Student: Here is the target, a DUF3800 domain-containing protein from Rhodococcus: MHAFIDESKRGEYALCAGTVATVDLTLLRRQMNALRPPGHTRIHMTGVGKKLAPKIVSEVARLEATSRLYVVGSKKMNEGQARDVALAAAIRDLAQMPVTNLVIESCDQDREDNRIIREQLGAAPFRYTHDPPTNPLLWIPDVHAWAWGRGGSMRAKIAHRSPL

And here is the starting 90-residue minibinder: MYSREELREALEFMLRVMGDAPDDGGIIFMVPPGPDGKPAFFHITRRSVREARRILELLERDPEEFERRARELLERARRAAERRLGRARR

Here is the predicted structure of the unmutated complex.
């Protein structure tokens, strides 16, 4: 199983981990590329219009991918601290699953992410890397996190893919 | 031990985050660090949110019962998160 992590900053800080069976990686990459709006290099839900967003959420909800959310409720933490805490929970949870590879969307905290993984897991049971936001499989957790943060009908469309 | 204000904040956070999530959905979330500086993890379901809403209704009229029930809810949620996250070491 492969895992893909993206963040959401639409209110409370969250990380979303999408998990995909290894046999489905090629198909899901193709399906996500097919959903990408023409002329865009990625799906980024904060930049998607009101008409298109529900369609993308509905299509992603049909895909064979599962998501998990790790939400930080503390107002005393800055974004970096909130990320460290959410990531610690996410990687501990993923370590209890048959995950062999983890991909995290690259950001200015790549080194800090690696420190947290080493601190929490020591020798992690999976390989882990940071990829650019052009990796289509990273768009899966982006859509899930956005739909959860949006609430209402958007959350309702995707929530069955979050078995937590 | 969480204060009454911290208990209220945690339960209100559950309501804000979970909203209309289905019963079989859950979220792990954080509250402010305790005295030891370590965050607490809670596994929250739609059922937990319905219970939290009822408990919050007690805050003004029966603060002691509010605290008792809120602590019990959070402790159940904490134990659920602990089982799920395991005891990762290093």
């Amino acid at each position: 199983m492969h895992a893909f992590i993206d963040e959401s900053k639409r209110g409370e800080y969250a990380l979303c981990a999408g998990t995909v069976a290894t046999v489905d990686l090629t198909l899901l990459r193709r399906q996500m590329n097919a959903l990408r709006p023409p002329g865009h290099t990625r799906i980024h839900m904060t930049g998607v219009g009101k008409k298109l967003a529900p369609k993308i959420v509905s299509e992603v909800a049909r895909l064979e991918a599962t998501s998990r959310l790790y939400v930080v409720g503390s107002k005393k933490m800055n974004e970096g601290q909130a990320r460290d805490v959410a990531l610690a929970a996410a990687i501990r949870d993923l370590a209890q699953m048959p995950v062999t590879n983890l991909v995290i969307e690259s950001c200015d905290q790549d080194r800090e992410d690696n420190r947290i993984i080493r601190e929490q897991l020591g020798a992690a049971p999976f390989r882990y890397t940071h990829d650019p936001p052009t990796n289509p499989l990273l768009w899966i957790p982006d859509v899930h996190a956005w739909a959860w943060g949006r609430g209402g009908s958007m959350r309702a469309k995707i929530a069955h893919r979050s078995p937590l | 031990m969480y204060s009454r204000e911290e208990l209220r904040e945690a339960l209100e956070f559950m309501l804000r985050v979970m909203g209309d999530a289905p019963d079989d959905g859950g979220i792990i979330f954080m509250v402010p660090p305790g005295p030891d500086g370590k965050p607490a993890f809670f596994h929250i379901t739609r059922r937990s949110v319905r219970e939290a809403r009822r408990i919050l209704e007690l805050l003004e009229r029966d603060p002691e019962e509010f605290e008792r029930r809120a602590r019990e809810l959070l402790e159940r949620a904490r134990r659920a998160a602990e089982r799920r996250l395991g005891r990762a070491r290093r």

How does it sit?

Tutor: The binder's first strand pairs with the target's backbone at Val71 and Gly73. Its first helix and the following loop reach target Glu12, Trp148 and Arg155, while binder Phe41, Arg84 and Leu85 face the target helix bearing Ala89, Arg92 and Asp93. All structures and binding changes here are computed, not measured.

Student: Imagine the binder with Pro33→His + Pro35→Phe. How would its affinity compare?

Tutor: Predicted affinity is much lower, with no reliable placement on the target. Pro33 rests against target Met77 in the parent sequence; Pro35 has no consistent partner. Losing both prolines may loosen the strand's end and adjoining loop.

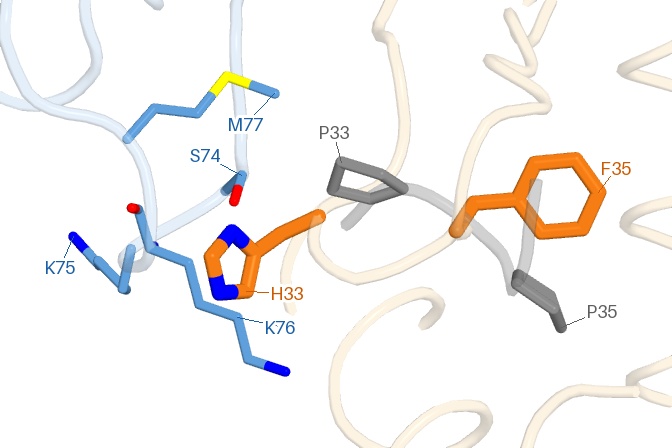
Pro33→His + Pro35→Phe overlaid on the earlier pose near target Ser74 and Met77, with old side chains gray, new ones orange and target residues blue. Throughout, dashed lines are the polar contacts of just the one model drawn; the discussion ignores those that don't recur across predictions.

Student: How does Ile27→Gln affect recognition?

Tutor: Predicted recognition improves. This loop residue keeps its contact with target Leu69 and adds Trp148, perhaps through glutamine's longer reach. Gln27 joins the parent sequence.

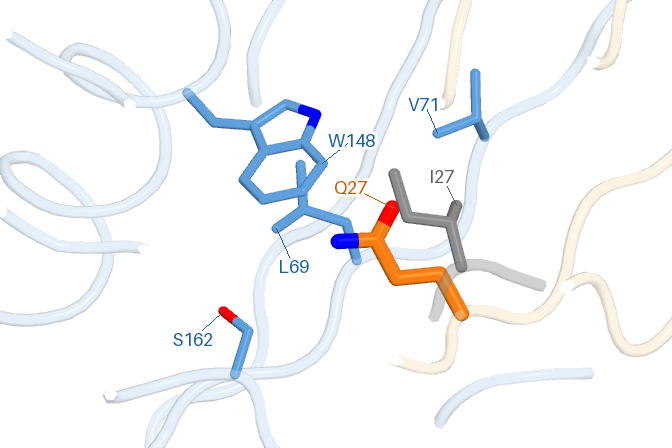
Ile27→Gln with target Leu69, Val71, Trp148 and Ser162.

Student: Does Pro32→Leu retain, exceed or fall short of the parent's binding?

Tutor: It falls far short in the prediction. Proline, in the first strand, grazes target Gly73 and Ser74; leucine grazes only Gly73. That small difference doesn't explain the drop, and we discard the mutation.

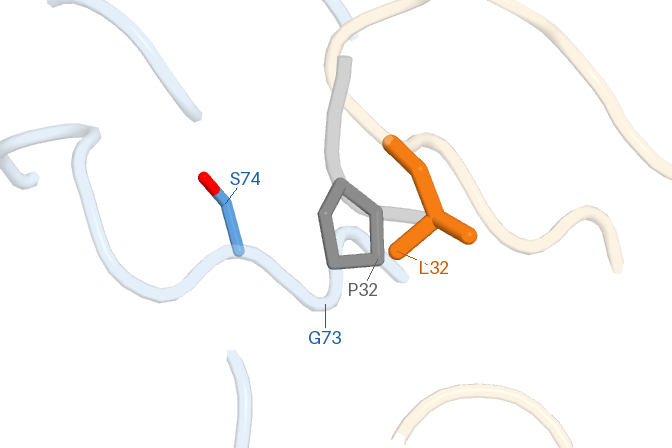
Pro32→Leu beside target Gly73 and Ser74.

Student: Does Phe29→Ile + Pro32→Leu enhance affinity?

Tutor: Yes, predicted affinity rises, and both are kept. Phe29 lies against target Val71, whereas Ile29 forms backbone hydrogen bonds with target Leu69 and Val71 and contacts Tyr70. Leu32 settles against target Gly73. Since Leu32 alone fares badly, Ile29 appears decisive, perhaps because beta-branched side chains favor strands.

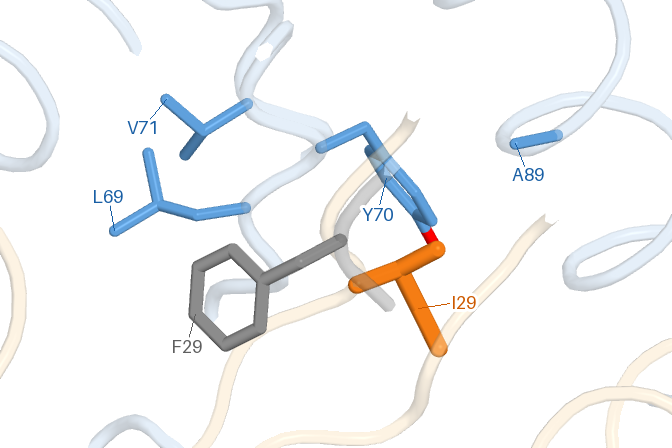
Phe29→Ile with target Leu69, Tyr70, Val71 and Ala89.

Student: Is it true that Leu32→Asp leaves binding unaffected?

Tutor: Yes, essentially, as modelled. Aspartate trades leucine's contact with target Gly73 for glancing ones with Gly73, Ser74 and Lys76, suggesting this position needn't be hydrophobic. The parent keeps Leu32.

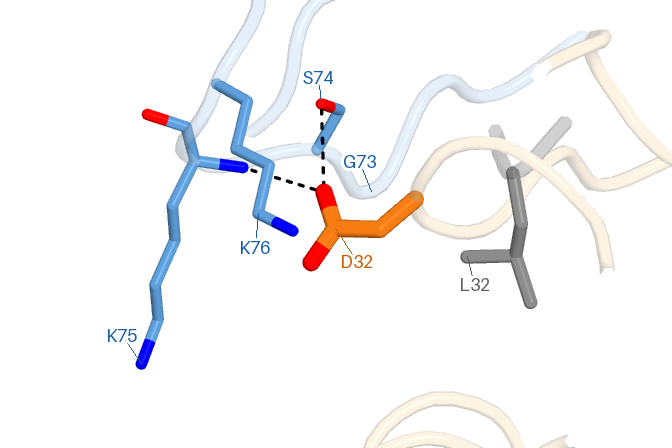
Leu32→Asp beside target Gly73, Ser74 and Lys76.

Student: What does Gly26→Pro do to complex formation?

Tutor: It is predicted to disfavor it. Proline presses against target Trp148 and Ser162, which glycine only skims, but binder Met18, Asp20 and Pro22 lose contacts. The loop may need glycine's flexibility, so Gly26 stays.

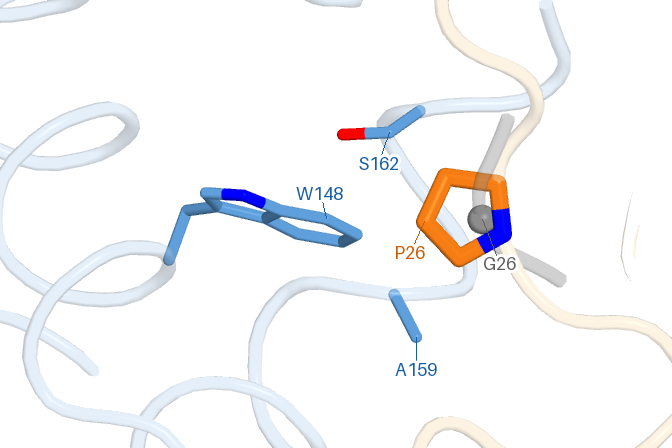
Gly26→Pro with target Trp148, Ala159 and Ser162.

Student: Suppose the only difference is Arg16→Leu + Phe41→Asp. How does affinity compare?

Tutor: Predicted affinity is comparable, so the parent stands. In the first helix, position 16 loses its salt bridge to target Glu12. In the second strand, position 41 exchanges contact with target Ala89 for a salt bridge to Arg92. The changes may offset each other.

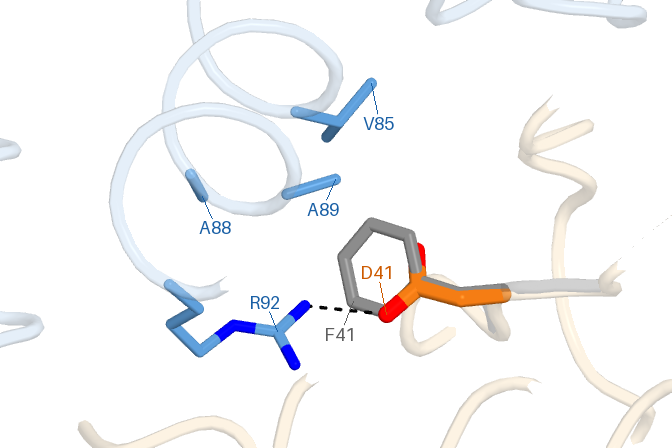
Phe41→Asp with target Val85, Ala89 and Arg92.

Student: Can you help me understand Phe41→Leu's effect on recognition?

Tutor: Predicted recognition suffers badly. Leucine still meets target Ala89, but binder Met18 and Asp20 lose contacts elsewhere. It offers neither phenylalanine's broad ring nor aspartate's salt bridge, which might matter, though the local contacts don't explain it. Phe41 remains.

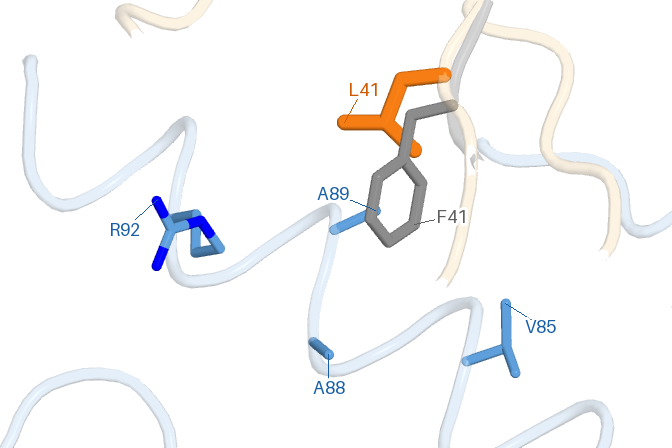
Phe41→Leu with target Val85, Ala89 and Arg92.

Student: Does Arg84→Leu match, beat or trail the parent?

Tutor: It trails in predicted binding, so Arg84 stays. Arginine, in the third helix, forms a salt bridge with target Asp93 despite the nearby positive Arg68. Leucine meets target Ala89 instead, and the binder shifts, suggesting the bridge helps position it.

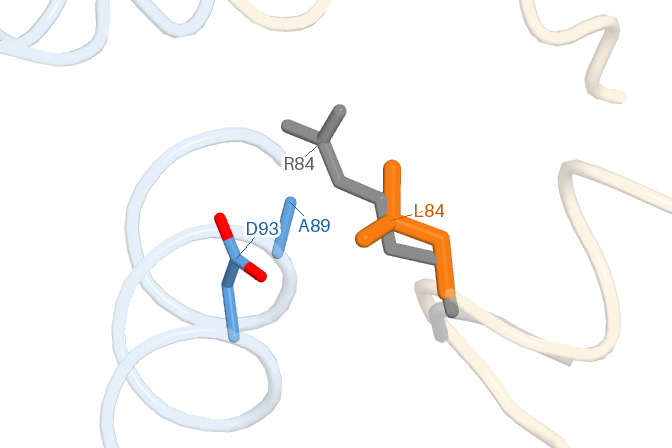
Arg84→Leu near target Ala89 and Asp93, with the old binder overlaid on the new pose.

Student: Is affinity enhanced by Pro22→Gly + Gln27→Leu?

Tutor: No, the predicted affinity is greatly diminished, and neither is kept. Gly22 gives up proline's contacts with target Ala156 and Ala159. In this parent, Gln27 hydrogen-bonds to the backbone of target Pro163 and Leu164, which leucine's side chain cannot do. Either loss could be responsible.

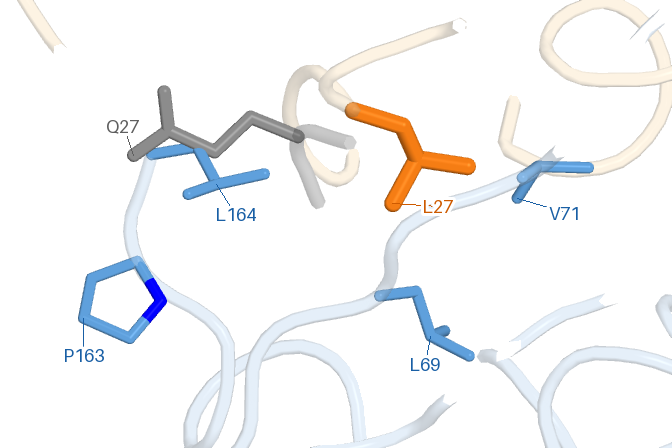
Gln27→Leu with target Leu69, Val71, Pro163 and Leu164.

Student: Would Gly86→Ala + Ala88→Asn leave binding unchanged?

Tutor: No, predicted binding drops sharply, leaving no dependable pose. In the parent, which we keep, Gly86's backbone hydrogen-bonds to target Arg92 and Ala88 leans against it. Larger residues may not suit this final loop, but the pair can't be separated.

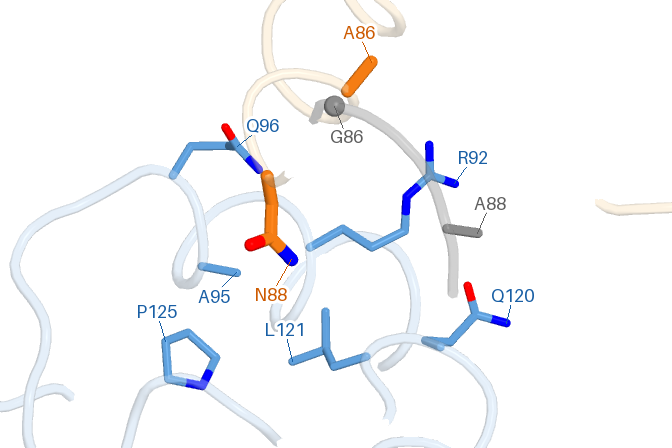
Gly86→Ala + Ala88→Asn overlaid on the earlier pose near target Arg92, Gln96 and Gln120.

Student: What do you predict for complex formation with Val31→Ile?

Tutor: It is predicted to be favored, and Ile31 enters the parent sequence. This strand residue retains backbone bonds to target Val71 and Gly73 and contacts with Val72 and Val85, while also reaching Ala86. The extra carbon probably fills this hydrophobic patch better.

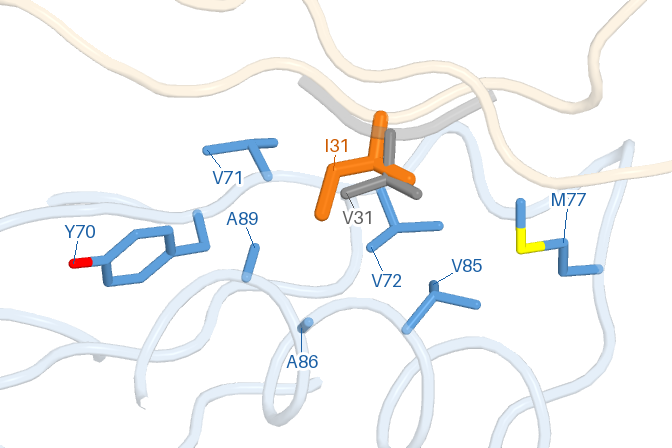
Val31→Ile with target Val71, Val72, Val85 and Ala86.

Student: Picture the parent with just Ile29→Phe. Where does affinity go?

Tutor: Far lower, in the prediction. The strand's backbone bonds survive, but the ring also meets target Asp93, and binder Arg84 loses close contact with that aspartate. Crowding is plausible, and this reversal supports keeping Ile29.

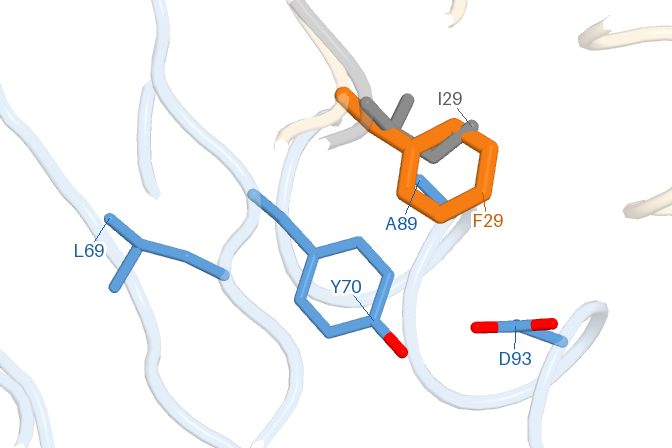
Ile29→Phe with target Leu69, Tyr70, Ala89 and Asp93.

Student: I wonder how Ile31→Leu + Arg84→Asp affects recognition.

Tutor: Predicted recognition suffers severely, with no credible docking, so both are dropped. Leucine changes the branching that fits against target Val72, Val85 and Ala86, while Asp84 would put negative charge beside target Asp93. Either could contribute.

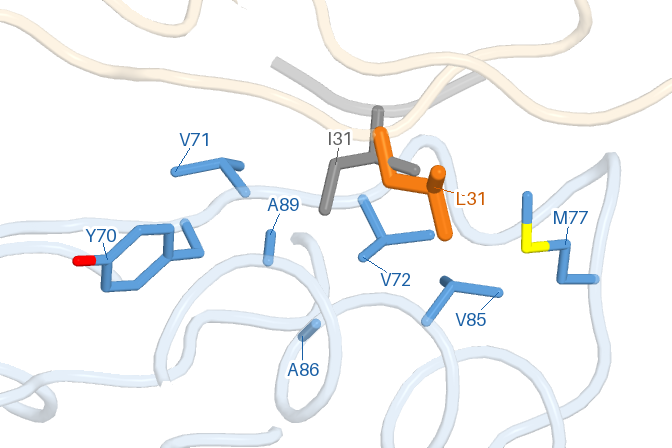
Ile31→Leu overlaid on the earlier pose near target Val72, Val85 and Ala86.

Student: Does Arg16→Pro keep, surpass or fall below the parent's binding?

Tutor: It falls below in the prediction, and Arg16 stays. The salt bridge to target Glu12 gives way to a backbone hydrogen bond with Arg155. Leu16 also lacks that bridge yet is tolerated alongside Asp41, so proline's strain on the helix may matter here.

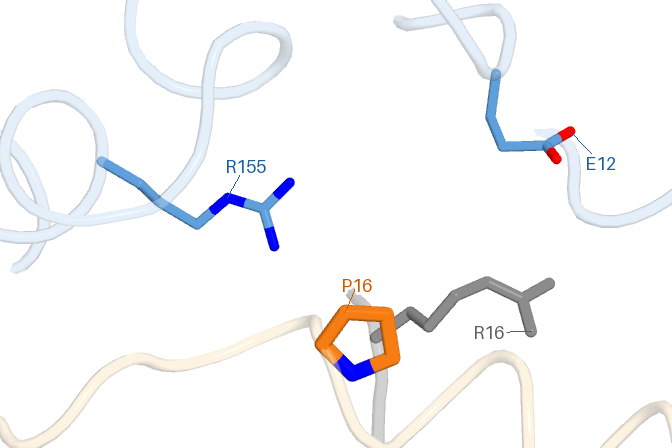
Arg16→Pro with target Glu12 and Arg155.

Student: Does Phe13→His + Ile29→Val give higher affinity?

Tutor: No, predicted affinity is much lower, so the parent is unchanged. His13, in the first helix, hydrogen-bonds to target Glu12 but loses phenylalanine's contacts with Val71 and Val72. Val29 keeps isoleucine's partners. The lost hydrophobic cover looks the likelier cause, though neither mutation is isolated.

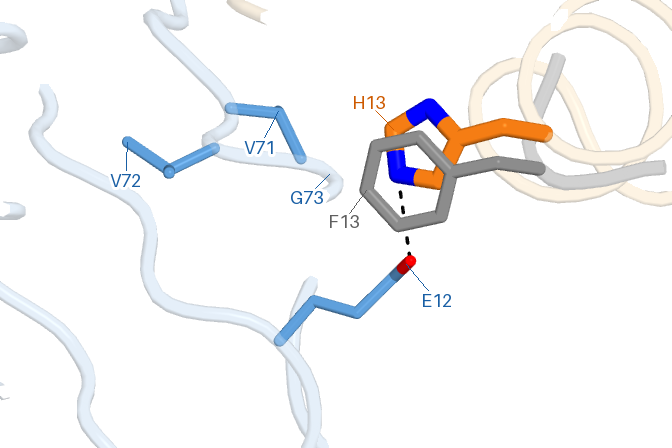
Phe13→His with target Glu12, Val71, Val72 and Gly73.

Student: Is binding indifferent to Glu9→Arg + Arg89→Glu?

Tutor: Yes, predicted binding is about the same, and neither is adopted. Position 9, in the first helix, has no consistent partner either way. Position 89, in the tail, loses a backbone bond to target Gln120. Both seem peripheral.

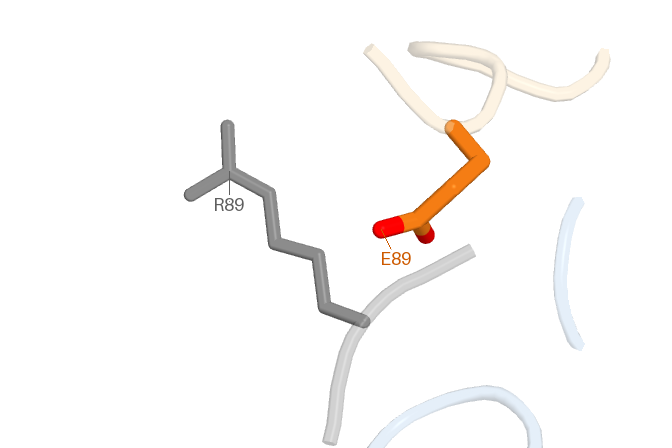
Arg89→Glu with the old binder overlaid on the new pose and no target residue close enough to draw.

Student: How should Gly19→Ala + Ala21→Val affect complex formation?

Tutor: They are predicted to favor it, and both are kept. Where Gly19 only brushes target Arg155, Ala19 makes a backbone hydrogen bond. Ala21 has no steady partner in the parent, but Val21 nestles against target Trp148, Arg155 and Ala159. Together they probably seat the loop more snugly.

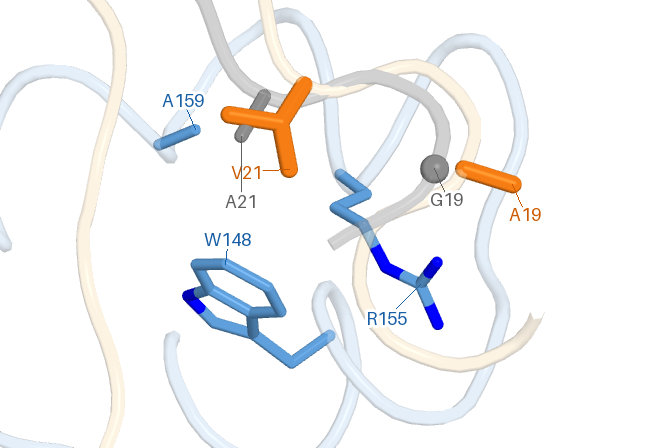
Gly19→Ala + Ala21→Val with target Trp148, Arg155 and Ala159.

Student: Which design comes out best?

Tutor: The one from that last round, with a confidently modelled interface and far better predicted binding than the start. It carries Gly19→Ala + Ala21→Val + Ile27→Gln + Phe29→Ile + Val31→Ile + Pro32→Leu: MYSREELREALEFMLRVMADVPDDGGQIIMILPGPDGKPAFFHITRRSVREARRILELLERDPEEFERRARELLERARRAAERRLGRARR

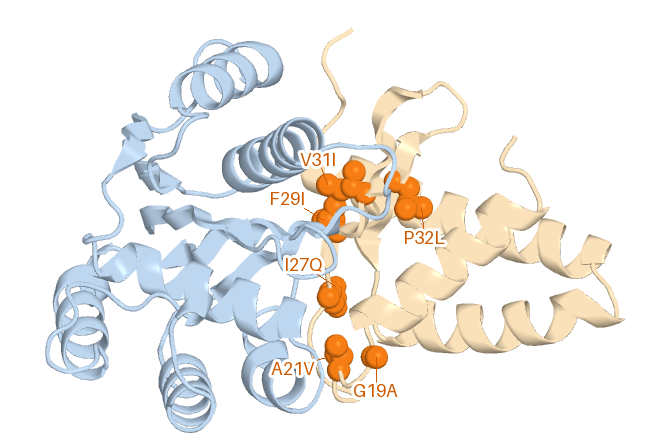
The final complex, with the target pale blue, the binder pale orange and side chains that differ from the start as orange spheres.

Student: So what does this target want?

Tutor: The predictions favor a strand paired with target Leu69, Val71 and Gly73, carrying isoleucine at binder positions 29 and 31. They favor a loop with flexible Gly26, polar Gln27 toward the target's end, and Ala19 with Val21 near target Trp148 and Arg155. The best design also keeps Phe13 over target Val71 and Val72, Phe41 against target Ala89, and Arg84 paired with target Asp93.

They disfavor phenylalanine at 29, leucine at 41 or 84, and proline at 16 or 26. Replacing binder Pro22, Pro33, Pro35, Gly86 or Ala88 also looks risky, though that evidence comes only from paired mutations.